Client: What is the starting design, and how does it sit? The target is a gammaproteobacterial sulfur relay protein of the TusE/DsrC/DsvC family.

Target: MMTQTTSGKMQTNPYAIYNLAVCVDGREILTDQEGYIQDMDDWSEGFSKALAEREGLQLNEEHWEVIRYIRHYHEEHRVQAPVRDMIRHFSKAWGKERGNNRYLHEIFPKGGPQKQGNRLAGIRKTKGEH

Starting 86-residue minibinder: SRREEYMEELEEIEDFLADFAEFRREVRRNGEDPETRERMESYIDSLEKYVFDLERILRKARDKEVRRLARRLLRRLRRILRELRQ

Consultant: Two binder helices lie against a basic surface. On helix 1, E12 and D15 form salt bridges with the target's R88 and K96, and F16 rests on its I87. Helix 2 runs past the target's G111, K115, H105, N101 and R84. All structures and binding changes here are computed predictions, not measurements.

Client: The binder's E9 grazes the target's R88. Does E9Y render the binder less effective?

Consultant: Yes, far less, by prediction, and no reliable pose emerges. Losing an acid near that arginine may matter, though so light a contact hardly explains the drop.

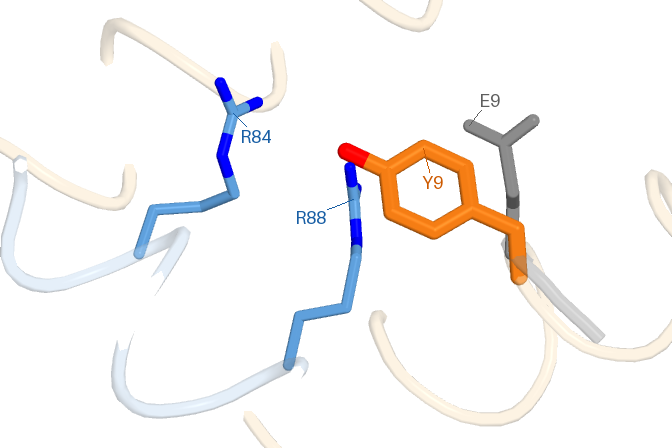
E9Y overlaid on the earlier pose near R84 and R88, with the old side chain gray, the new one orange and target residues blue. Each close-up shows one of several predicted models, with close polar atoms joined by dashes; the description keeps to bonds found in a majority of the models.

Client: The binder's E38 hydrogen-bonds to the backbone of the target's G111. Is binding worse or better with E38L?

Consultant: Worse, in the model. Leucine only brushes the target's H105, G111 and K115, and its inability to hydrogen-bond is a likely reason.

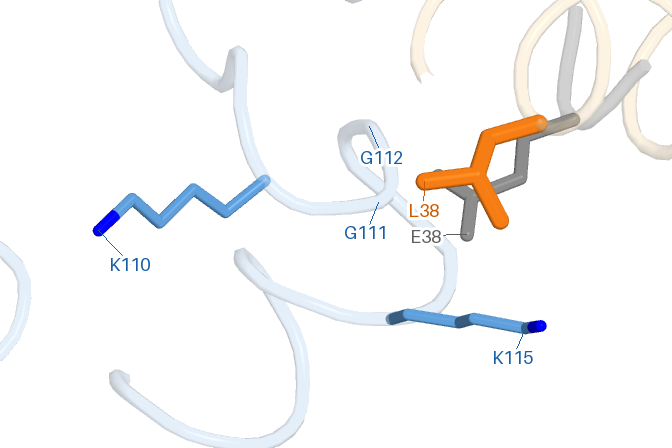
E38L beside the target's K110, G111, G112 and K115.

Client: E9 lies near the target's R88, and the binder's D53 pairs with both R84 and R88. Should E9S/D53Q bind worse than the running best?

Consultant: Yes, it should bind far worse, and its placement is uncertain. Removing two acids facing arginines probably hurts, but neither replacement can be singled out.

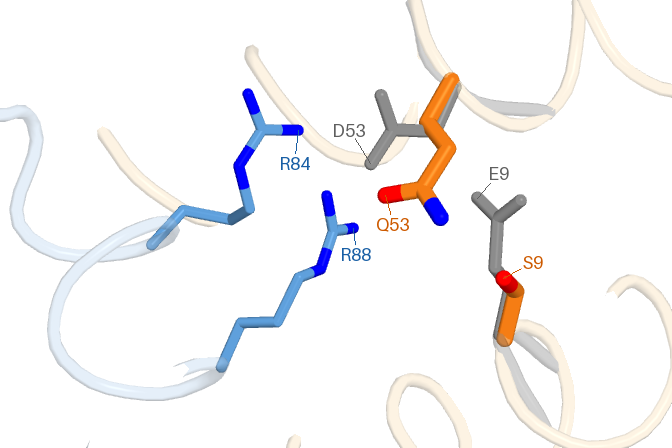
E9S/D53Q overlaid on the earlier pose, with the target's R84 and R88.

Client: The binder's S46 sits against the target's R84 and hydrogen-bonds to its backbone. Would S46N be preferred over the running best?

Consultant: No, the starting design is predicted to bind far better, and the variant finds no convincing pose. Asparagine may be too large so close to the target's backbone.

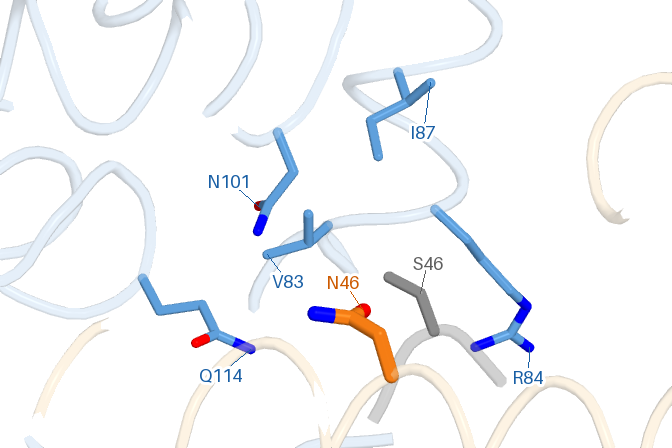
S46N among the target's V83, R84, I87, N101 and Q114.

Client: How would binding shift if E38, with its bond to the target's G111, took on E38R?

Consultant: It would likely weaken sharply, with no dependable pose. A positive charge near the target's K115 is plausibly repelled.

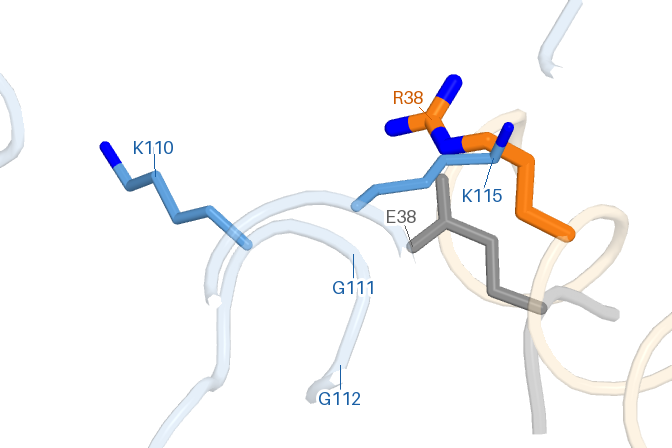
E38R with the target's K110, G111, G112 and K115.

Client: The binder's Y50, on helix 2, leans on the target's R84. Is the binder improved by Y50W?

Consultant: It appears so in the model, and this becomes the running best. Tryptophan reaches both R84 and R88, probably because its broader ring offers the arginines more surface. The binder's R39 and K49 gain hydrogen bonds involving backbone to the target's N101 and R84, while E12 and D15 lose some packing.

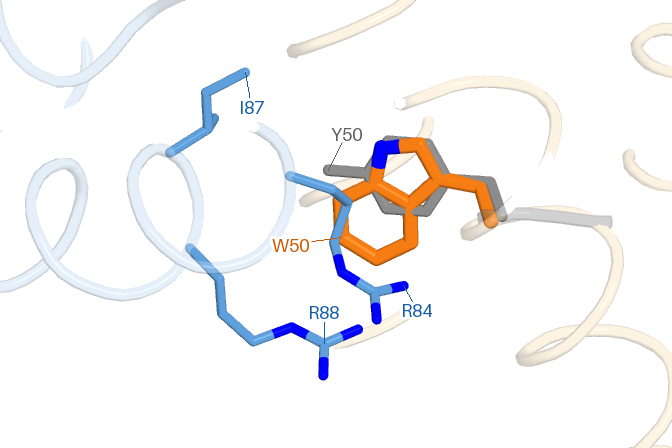
Y50W beside the target's R84, I87 and R88.

Client: E38 now touches the target's G111 and forms a salt bridge with K115. Does E38Q make the binder less effective?

Consultant: Yes, less effective, as computed. Glutamine still touches G111 but loses K115. Its shape is nearly the same, so the missing charge is the likely cause.

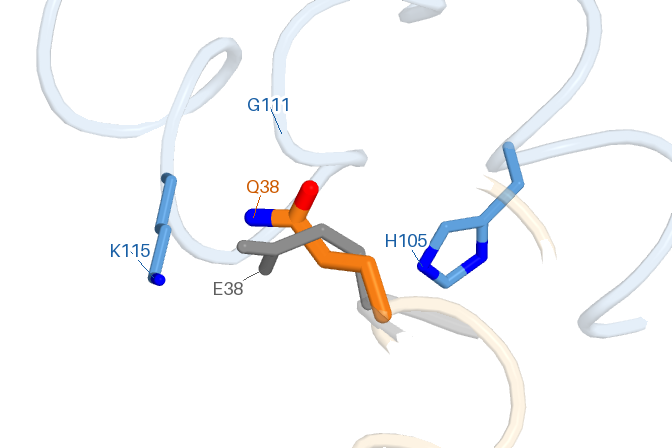
E38Q with the target's H105, G111 and K115.

Client: With W50 in place and E38 paired with the target's K115, is binding worse or better with E38R?

Consultant: Far worse, the prediction says, again without a trustworthy pose. Turning an attractive charge pair into a repulsive one would account for that.

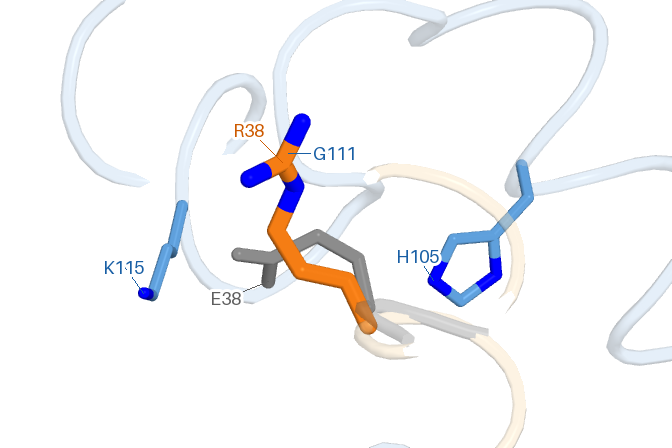
E38R near the target's H105, G111 and K115.

Client: The binder's D45 just skims the target's P82 and V83. Should D45E bind worse than the running best?

Consultant: No, it should bind about the same, so it is not kept. Glutamate adds only a faint touch on the target's Q114, while K49's hydrogen bond and D53's bridge to R88 disappear. This position seems peripheral enough for either acid.

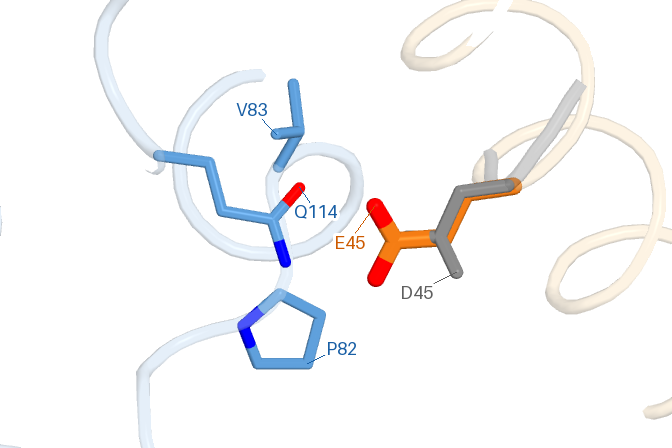
D45E beside the target's P82, V83 and Q114.

Client: The binder's E35, on helix 2, scarcely reaches the target's P109. Would E35R be preferred over the running best?

Consultant: Yes, it is predicted to bind better and is carried forward. Arginine lies against P109 and hydrogen-bonds to the backbone of the target's H105, suggesting that reach and a donor group help here. The binder's E9 and D15 gain packing, although E38's bridge to K115 and D53's to R88 are lost.

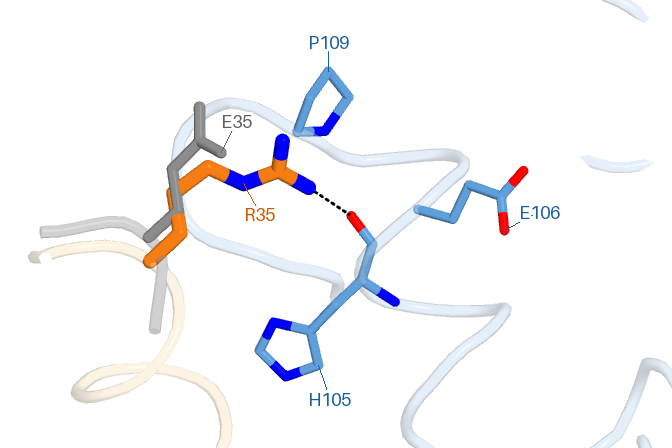
E35R with the target's H105, E106 and P109.

Client: S46 bonds to the backbone of the target's R84, and D53 pairs with its side chain. How would binding shift with S46R/D53L?

Consultant: It would likely weaken greatly, and the model cannot place the binder reliably. Crowding at 46, added positive charge and the lost salt bridge could each contribute.

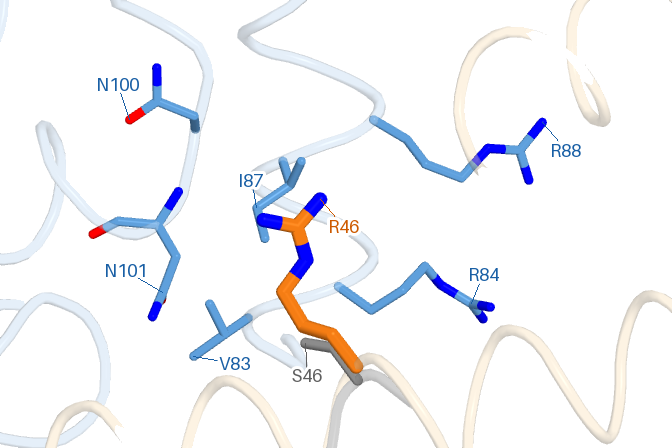
S46R overlaid on the earlier pose, with the target's V83, R84, I87, R88, N100 and N101.

Client: The binder's F16 rests on the target's I87. Is the binder improved by F16Y?

Consultant: It appears not; predicted binding falls steeply and no firm pose remains. Only a hydroxyl is added, so this greasy contact may lack room or a partner for it.

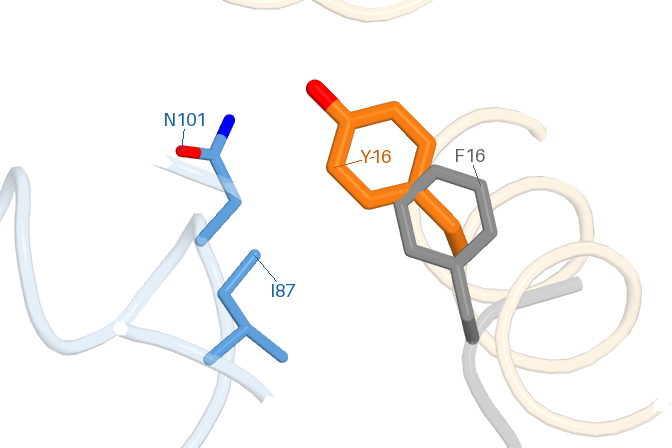
F16Y beside the target's I87 and N101.

Client: The binder's K49 lies against the target's P82 and R84, with a hydrogen bond to R84 involving backbone. Does K49L render the binder less effective?

Consultant: No, more effective by prediction, making it the running best. Leucine keeps the packing on both residues, though the hydrogen bond goes, as does E9's packing on R88. It probably helps to offer a hydrophobic surface without a positive charge beside R84.

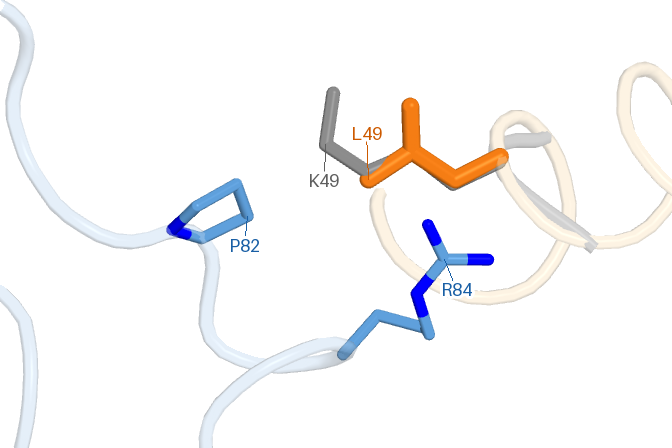
K49L with the target's P82 and R84.

Client: E38 currently touches the target's G111, and D45 grazes its Q114. Is binding worse or better with E38D/D45E?

Consultant: Better, in the model, and both are kept. D38 stays on G111, gains a hydrogen bond involving backbone with Q114, and bridges to K115, as does the binder's E41. E45 only brushes the target's P82 and V83, and R39 loses its N101 and R102 contacts. The shorter acid at 38 may fit this loop well, since D45E alone was neutral earlier, but E38D is never tested separately.

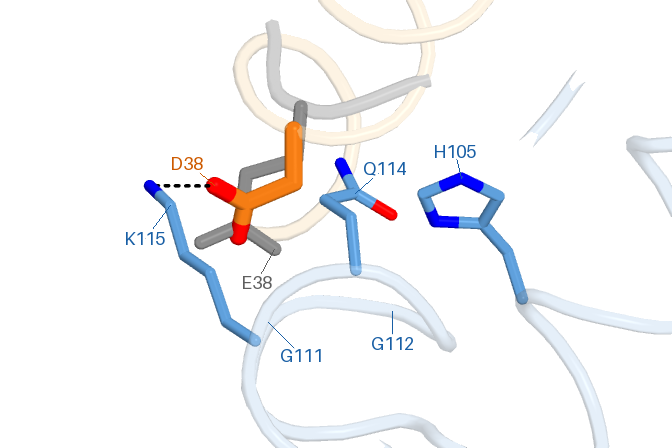
E38D with the target's H105, G111, G112, Q114 and K115.

Client: The binder's R39 sits on the target's H105. Should R39M bind worse than the running best?

Consultant: No, about the same is expected, and R39 stays. Methionine touches H105 and R102 and gains a hydrogen bond involving backbone with N101. The binder's D19, E22 and F23 also reach R102. The contacts don't explain why these additions bring no gain.

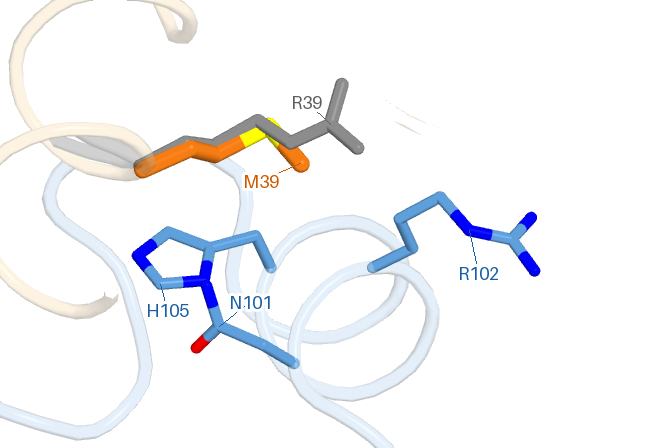
R39M beside the target's N101, R102 and H105.

Client: The binder's D19, on helix 1, lies against the target's N100. Would D19Y be preferred over the running best?

Consultant: No, the running best is predicted to bind far better, and the variant's placement is unreliable. The ring may crowd N100, or the acid may be missed near the target's R102.

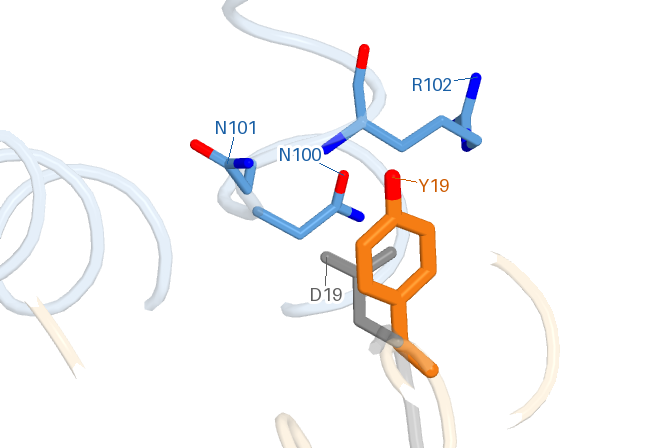
D19Y overlaid on the earlier pose, with the target's N100, N101 and R102.

Client: The binder's Y43 covers the target's N101. How would binding shift with Y43T?

Consultant: It would likely weaken. Threonine hydrogen-bonds to N101, and D38, R39 and E45 gain contacts, but E9 loses the target's R88 and E12 its bridge to K92. The ring's packing seems worth more than the new bond.

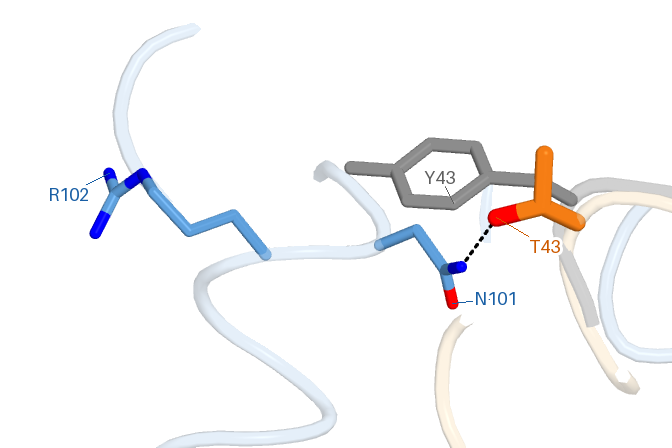
Y43T with the target's N101 and R102.

Client: S46 still bonds to the backbone of the target's R84. Is the binder improved by S46T?

Consultant: It appears not; computed binding worsens. Threonine touches R84 but loses the hydrogen bond, perhaps because its extra methyl displaces the hydroxyl. E45 gains a bond to the target's Q114, while D38 loses its own and helix 1 sheds contacts with R88 and K92.

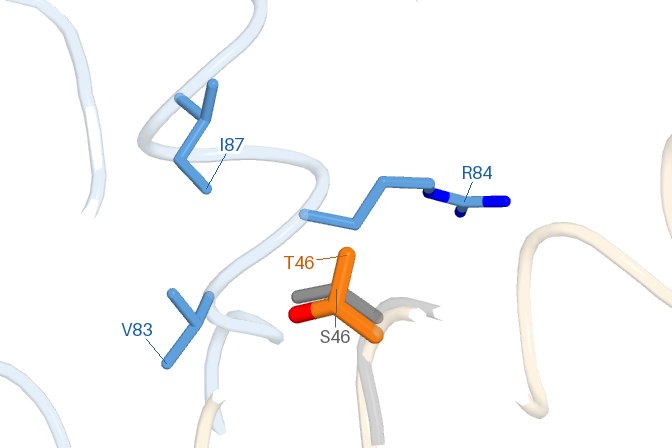
S46T beside the target's V83, R84 and I87.

Client: Which design is best overall?

Consultant: The one carrying E35R/E38D/D45E/K49L/Y50W, predicted to bind far better than the start, with a confidently modelled interface.

Its sequence: SRREEYMEELEEIEDFLADFAEFRREVRRNGEDPRTRDRMESYIESLELWVFDLERILRKARDKEVRRLARRLLRRLRRILRELRQ

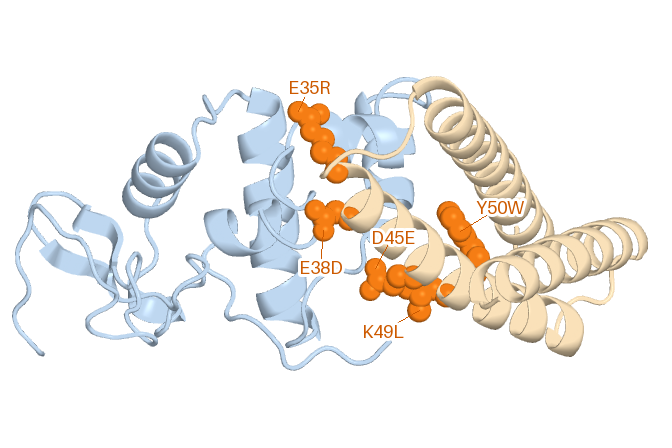
The final complex, target pale blue and binder pale orange, with side chains that differ from the start as orange spheres.

Client: What does this target want from a binder?

Consultant: The predictions favor acids facing its basic residues: binder positions 8, 9, 12 and 15 toward the target's R88, K92 and K96, 38 and 41 toward K115, and 53 toward R84. Of those, only 9 and 38 are probed singly.

Around the target's R84 and P82, they favor a small hydrogen-bonding serine at 46, leucine at 49 and tryptophan at 50. Phenylalanine at 16 suits I87, aspartate at 19 suits N100, tyrosine at 43 suits N101, and arginine at 35 suits P109. Positions 39 and 45 look more tolerant.

They disfavor a neutral or positive residue at 38, enlarging 46, shrinking 43, and tyrosine at 9, 16 or 19.